Interviewer: The target is an HTH cro/C1-type domain-containing protein from Shewanella: MSNDVLKNIESLESQLLDSLKQLNEVKSELNRSLYKAKYQSLYEISNTAELGKLLSEFRAKERIEVSDIALHSDASRGTITRVLDDPKGTSIATVISVVEALGGKLCIVK

The starting nanobody, numbered sequentially, is: DVQLVESGGGLVQPGGSLRLSCAASESLLSMPHVAWYRQGPGEQRELVAVINSDGNTNYADSVKGRFTISRDNAKNMVYLLMSNLRPEDTAVYYCNRSLIGPWGQGTQVTVSS

Co-folded model of the target and the binder:
């Protein structure tokens, strides 16, 4: 086997290793971008019942226990249940706490 | 983006104590709550303790009286002082501002004789 064939094989191996390295870097960057996009999703809310429904969907999707939300928000389980149904009549401080507990932020866009 | 970095884990004997640290990349005053969580081998992640911006605290029943969460706003640090440790406290401990990700690398606490 000539030296030229061996050098060609080694060159191809180096190119494959570089390509795998680049693929791993792209996959890592994609994972970070997907995570950032999930965290930055915007939801338009027209009333308190829509907020309750959205929070209930977040809880269900992530399978979060009401007791954990209550502990995190320093609120009763009954209060959390009402917020997840419709936070109408619940203090804004408590509503913000529940939104934050479920990984969200309340934003004003104008 | 706020980053929370856990540290201070290690191997400790039953009945021992350990203090975990959580370093925040932004002011703790902008976070209504910061909490410690733990996940044991093959178990679901569970909330352990929470502290709000006013310094009020809450604890899971399993750690009440043994763990103390505290905060240092000047240093942007949250601490978990764990006392009277038991083998069932063995877990990776995470700090986070919510019940949902992102999660850091966590810090391993192993309680073994």

Designer: All structures and effects here come from prediction, not measurement, and real binding may differ.

Interviewer: The first mutant has Pro32Lys in the binder's CDR1 and Ile100Trp in CDR3. The proline rests against target Glu100, the isoleucine against target Glu62, Ile64 and Leu102. Is this favourable for binding?

Designer: No, it is predicted to be highly unfavourable. No reliable bound structure emerges, so contacts cannot explain the loss or assign it to either mutation.

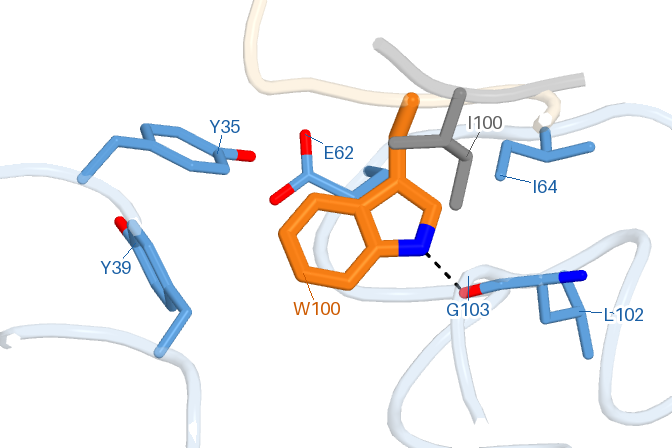
Ile100Trp near target Glu62, Ile64 and Leu102, with the old side chain gray, the new one orange and target residues blue. In every panel, a dashed line is a polar contact in that particular model; the description keeps to bonds found in a majority of the models.

Interviewer: Could Ile100Trp boost binding alongside Ser98Ile instead? That CDR3 serine sits against target Ala101.

Designer: No, predicted binding drops sharply, and the placement is again uncertain. Two enlarged side chains may crowd the loop, but neither is tested alone.

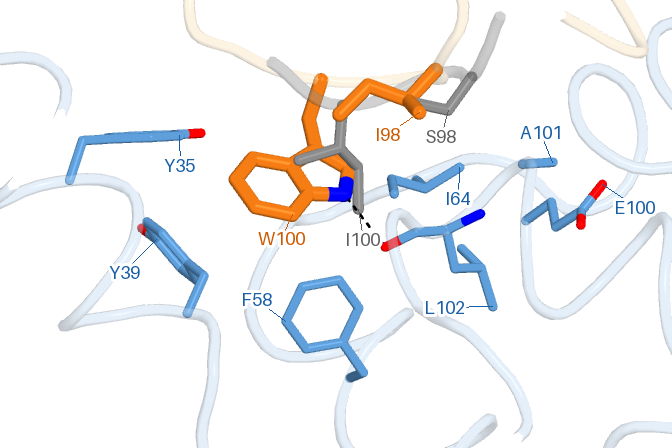
Ser98Ile and Ile100Trp near target Ile64, Ala101 and Leu102.

Interviewer: In CDR2, Asn56 has no steady contact, while Asn58 touches target Leu71 and hydrogen-bonds to its backbone and to target Asp74. What's the effect of Asn56Tyr with Asn58Arg?

Designer: Positive, by prediction, and this becomes the current lead. Tyr56 lies against target Asp74 and hydrogen-bonds to it. Arg58 packs against target Leu71 and Asp74 and bonds to the backbones of Leu71 and His72. The longer side chains probably reach more of this patch, with arginine offering several donors to backbone oxygens. The binder's His33 also trades its bond to the target's His72 backbone for one to Glu100.

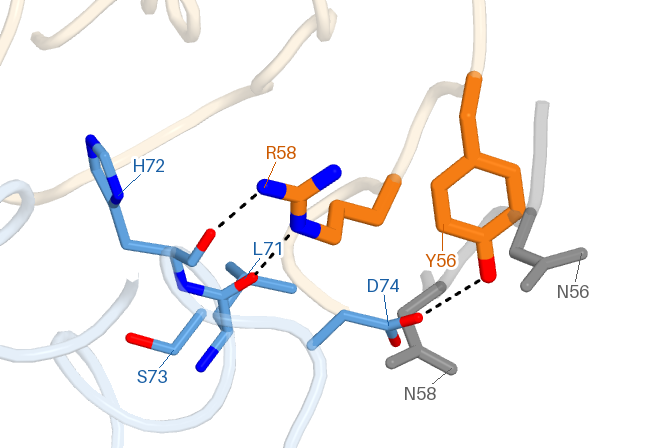
Asn56Tyr and Asn58Arg beside target Leu71, His72 and Asp74.

Interviewer: Should I prioritize Tyr59Ser with Gly101Phe? Tyr59 in CDR2 only grazes target Leu71, and the backbone of Gly101 in CDR3 hydrogen-bonds to target Tyr35.

Designer: No, expected binding falls steeply. Ser59 stays peripheral, while Phe101 packs against target Tyr35 without the backbone bond. The binder also loses His33's contact with target Glu100 and Ser98's with target Ala101, suggesting that the ring displaces the loop.

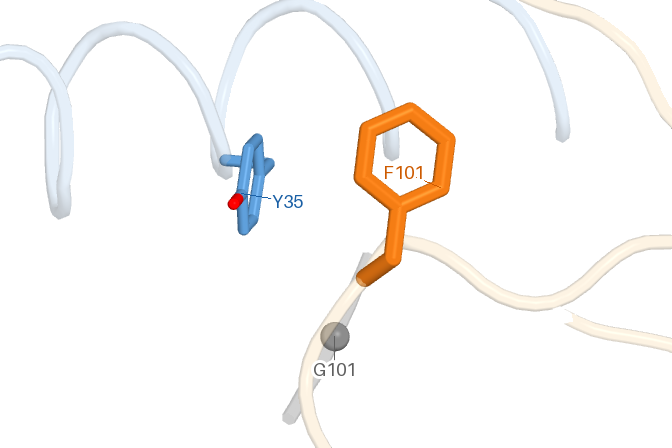
Gly101Phe beside target Tyr35.

Interviewer: Is Tyr56Arg with Leu99Val favourable? Tyr56 holds target Asp74. Leu99 in CDR3 nestles among target Ile64, Asp68, Ile69, His72 and Ala101, with a backbone-to-backbone bond to the last.

Designer: No, it is modelled as unfavourable. Arg56 hardly reaches target Asp74 despite their opposite charges. Val99 keeps the backbone bond but packs against only Ile64 and His72 of the target, so it seems too short for the pocket. Either change could matter.

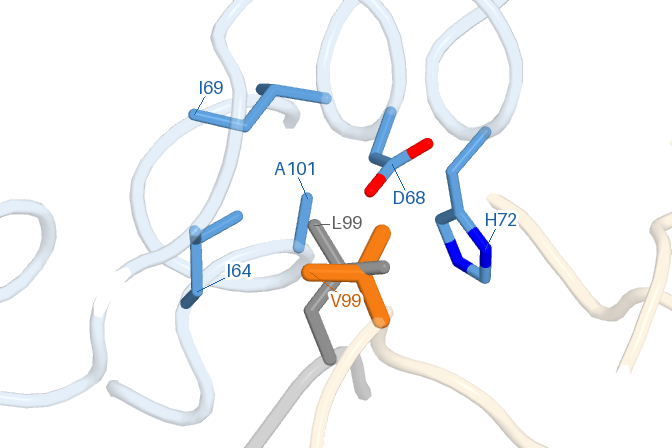
Leu99Val among target Ile64, Asp68, Ile69, His72 and Ala101.

Interviewer: Could Leu99Met, in that same pocket, boost binding together with Ser98Leu, replacing the serine against target Ala101?

Designer: No, binding is expected to weaken greatly. Met99 keeps all the leucine's partners, but Leu98 shifts to target Gly103, and the binder's Pro32 and His33 leave target Glu100. Bulk at 98 may be responsible, although methionine could also fit less snugly.

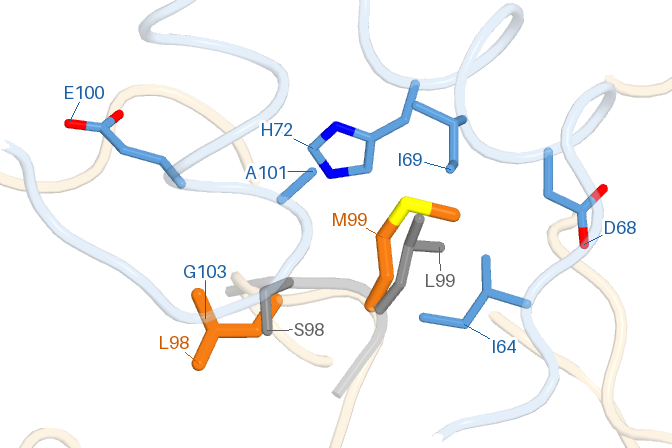
Ser98Leu and Leu99Met near target Ile64, His72, Ala101 and Gly103.

Interviewer: What's the effect of Tyr56His with Arg58Lys? Both original residues lie against target Asp74, and the arginine bonds to the target backbone at Leu71 and His72.

Designer: Strongly negative, in the prediction. His56 keeps a hydrogen bond to target Asp74 but loses the packing. Lys58 forms a salt bridge with that aspartate and gives up both backbone bonds. Charge pairing apparently cannot replace the fit of tyrosine and arginine.

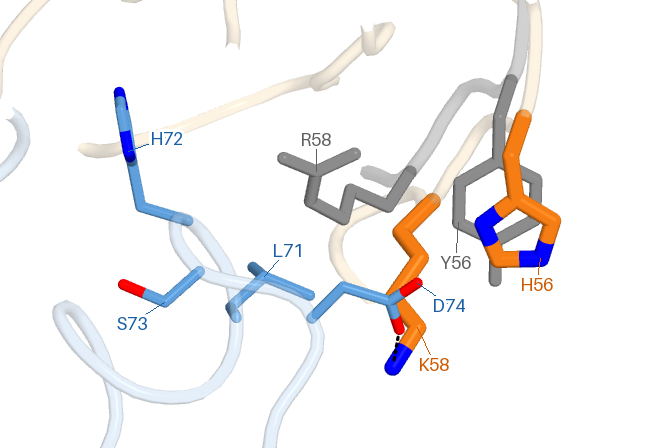
Tyr56His and Arg58Lys beside target Leu71, His72 and Asp74.

Interviewer: Should I prioritize Ile100Pro with Gly101Gln? The isoleucine touches target Tyr35, Glu62, Ile64 and Leu102, and the glycine bonds to that tyrosine.

Designer: No, computed binding falls a long way, with no dependable complex to inspect. Proline at 100 might both restrict the backbone and remove useful hydrophobic surface.

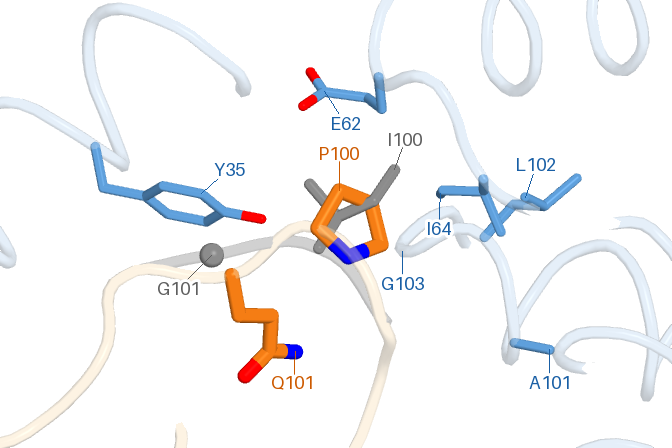
Ile100Pro and Gly101Gln near target Tyr35, Glu62, Ile64 and Leu102.

Interviewer: Is Pro32Lys with Val50Lys favourable? Pro32 rests on target Glu100, and Val50 in CDR2 just brushes target Leu71 and His72.

Designer: No, the prediction is very unfavourable. Lys32 makes a salt bridge with target Glu100, and Lys50 makes one with target Asp74 while bonding to the His72 backbone. However, the binder's His33 and Tyr56 lose their hydrogen bonds to those same acids. The lysines may simply displace existing partners while paying to shed water.

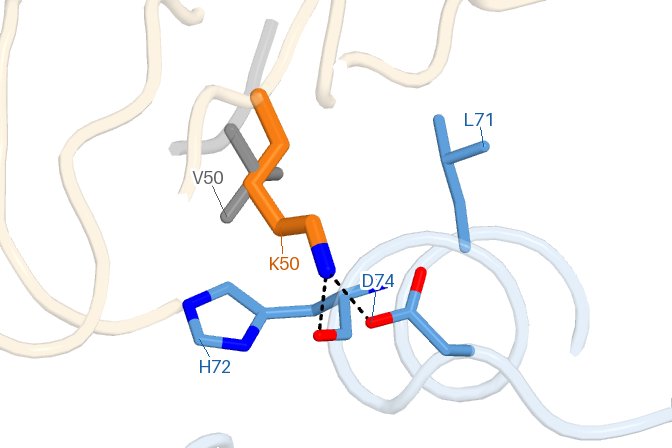
Val50Lys beside target Leu71, His72 and Asp74.

Interviewer: Could Arg97Pro with Gly101Tyr boost binding? In the current lead, Arg97 of CDR3 only skims target His72 and Glu100, and Gly101 bonds to target Tyr35.

Designer: No, it is predicted to reduce binding severely. The model cannot place this mutant with confidence, leaving the cause open, though both mutations could reshape CDR3.

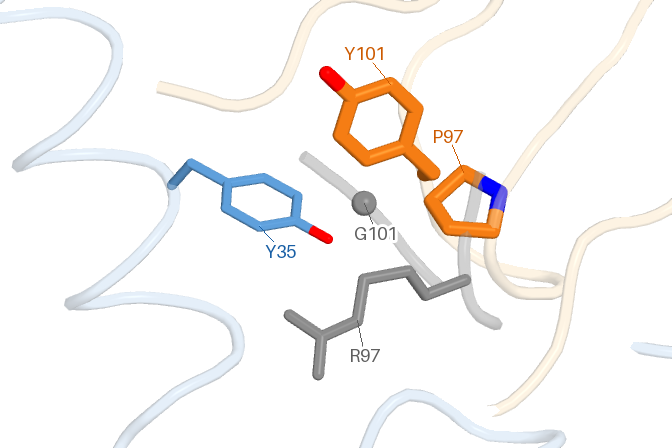
Arg97Pro and Gly101Tyr, shown with target Tyr35.

Interviewer: What's the effect of Tyr56Lys with Ser98Glu, replacing the residues against target Asp74 and Ala101, respectively?

Designer: Very negative, as modelled. Lys56 scarcely meets target Asp74, echoing arginine at that position. Glu98 makes only glancing contacts, and the binder's Pro32 and His33 lose target Glu100. Repulsion between the two glutamates may compound the loss of the tyrosine.

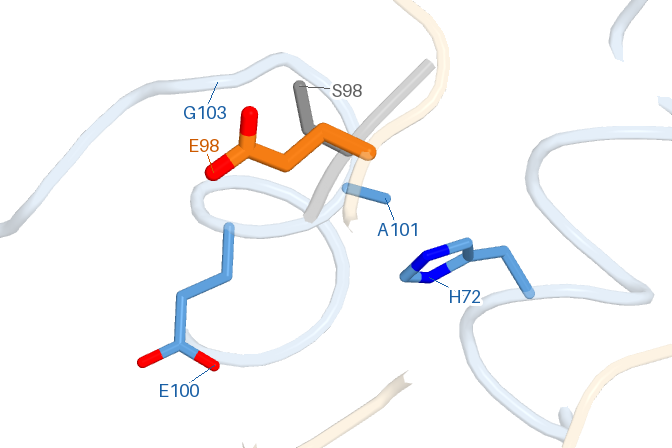
Ser98Glu near target His72, Glu100, Ala101 and Gly103.

Interviewer: Should I prioritize Ser98Asn with Ile100Val? The serine touches target Ala101, and the isoleucine target Tyr35, Glu62, Ile64 and Leu102.

Designer: There's no particular reason to: predicted binding is about unchanged, and the current lead stays. Asn98 adds target Gly103, while Val100 keeps only target Glu62 and Leu102, so gain and loss may cancel. The binder's CDR1 loses target Glu100 here too, suggesting that this contact is dispensable.

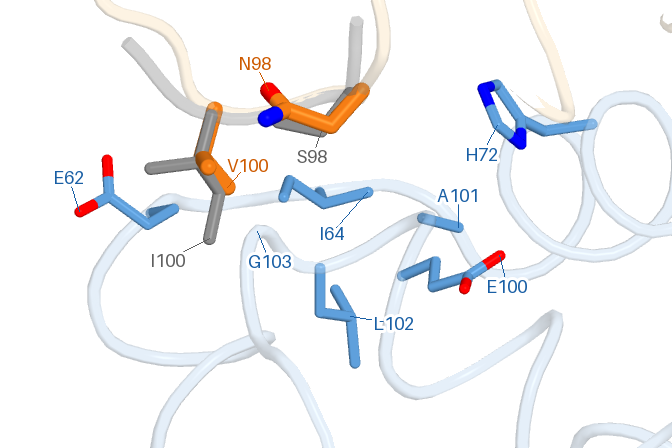
Ser98Asn and Ile100Val near target Glu62, Ala101, Leu102 and Gly103.

Interviewer: Is Ile100Trp with Gly101Pro favourable? The isoleucine has those same partners, and the glycine its backbone bond to target Tyr35.

Designer: Yes, it is predicted to be favourable, and it becomes the current lead. Trp100 spreads across target Tyr39, Phe58, Lys61, Glu62, Leu102 and Gly103. Pro101 keeps the backbone bond and packs against target Tyr35, Tyr39 and Glu62. The binder's Asp1 also gains a salt bridge with target Arg32. Proline may steady the loop so that the large ring fits. The earlier tryptophan mutants lack that proline, but each also carries another possibly harmful mutation.

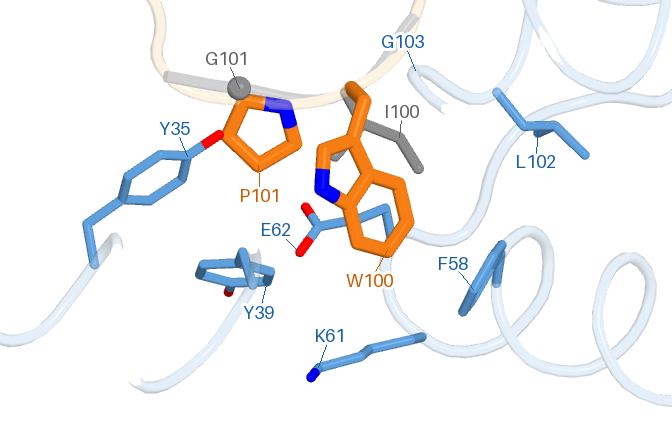
Ile100Trp and Gly101Pro among target Tyr35, Tyr39, Phe58, Glu62 and Leu102.

Interviewer: Could Arg58Gln with Tyr59Trp boost binding? Arg58 still bonds to the target backbone at Leu71 and His72, while Tyr59 grazes that leucine.

Designer: No, it is expected to reduce binding. Trp59 remains marginal. Gln58 loses both backbone bonds and hydrogen-bonds to target Asp74 instead, while the binder's Tyr56 loses its own bond there. As with lysine, this hints that arginine's grip on the backbone matters.

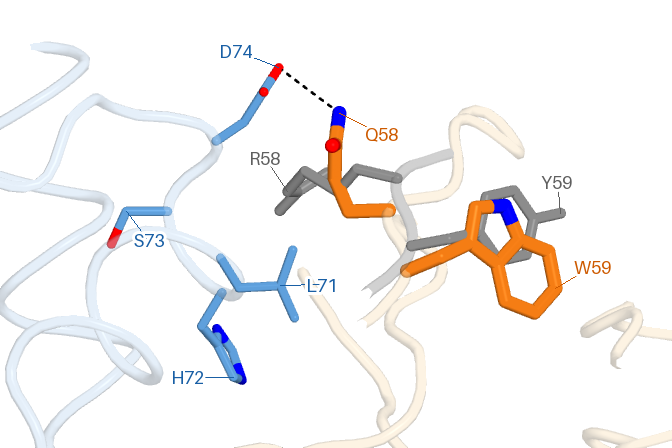
Arg58Gln and Tyr59Trp near target Leu71, His72 and Asp74.

Interviewer: What's the effect of Tyr56Trp with Pro102Lys? Tyr56 packs against and bonds to target Asp74, and Pro102 in CDR3 leans on target Tyr35.

Designer: Heavily negative, by prediction, with no trustworthy binding arrangement. Losing the tyrosine's hydroxyl or the proline's rigidity could contribute, but there are no contacts to check that against.

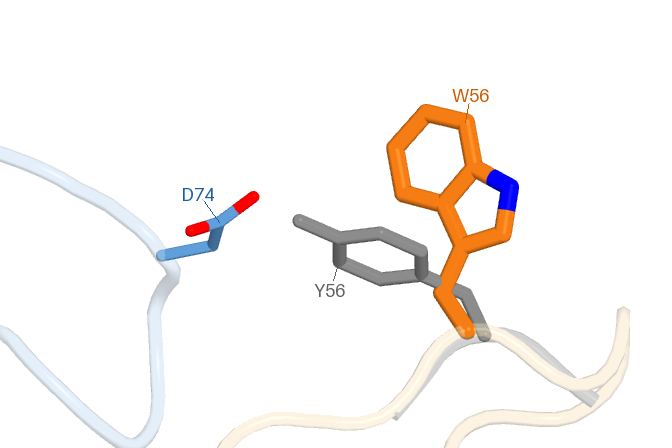
Tyr56Trp overlaid on the current lead's pose beside target Asp74.

Interviewer: Should I prioritize His33Lys with Ser98Thr? His33 in CDR1 touches target His72 and Glu100, bonding to the latter. Ser98 now only brushes target His72, Glu100, Ala101 and Gly103.

Designer: Yes, predicted binding rises, making this the current lead. Lys33 packs against target His72 and bonds to its backbone, and the binder's Arg97 regains a backbone bond to that histidine. Thr98 settles against target Gly103. The binder's Asp1 salt bridge and Val50's packing against target His72 disappear. Firmer bonding around the histidine may outweigh those losses, though the mutations cannot be credited separately.

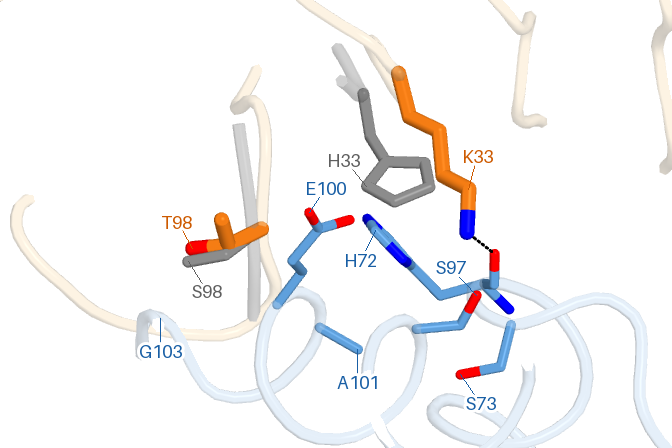
His33Lys and Ser98Thr near target His72, Glu100, Ala101 and Gly103.

Interviewer: Which design is best overall?

Designer: That last mutant, carrying His33Lys, Asn56Tyr, Asn58Arg, Ser98Thr, Ile100Trp and Gly101Pro. It is predicted to bind far better than the start, with a confidently modelled interface: DVQLVESGGGLVQPGGSLRLSCAASESLLSMPKVAWYRQGPGEQRELVAVINSDGYTRYADSVKGRFTISRDNAKNMVYLLMSNLRPEDTAVYYCNRTLWPPWGQGTQVTVSS

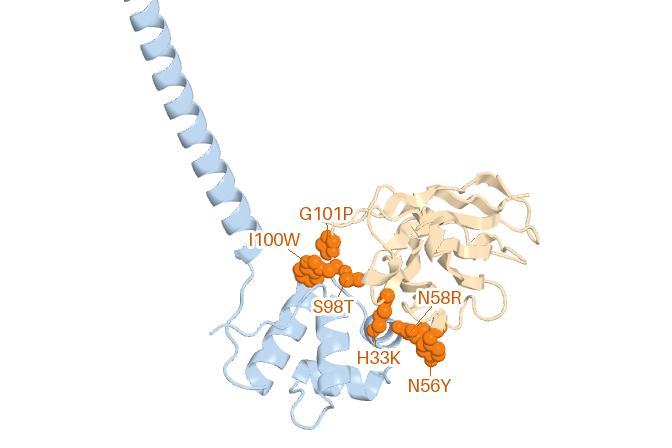
The final complex, with the target pale blue, the binder pale orange and side chains that differ from the start as orange spheres.

Interviewer: What does this target want from a binder?

Designer: The predictions favour two anchors. At target Leu71, His72 and Asp74, they favour hydrogen-bond donors that also pack: Lys33 and Arg58 for the backbone, and Tyr56 for the aspartate. The binder's framework Leu47 supports this patch, along with Val50 and the backbone of Arg97.

In CDR3, they favour Leu99 filling the pocket around target Ile64, Ile69 and Ala101, and Trp100 covering target Phe58, Ile64 and Leu102. Compact neighbours suit them: a small, uncharged polar residue at 98 and proline at 101.

Mutations come in pairs, so individual verdicts are tentative. Still, the predictions argue against replacing Tyr56, Arg58 or Leu99, large hydrophobic or acidic side chains at 98, bulky ones at 101, and proline at 97 or 100. They also discourage adding positive charge merely because a target acid is nearby, especially where it displaces existing hydrogen bonds.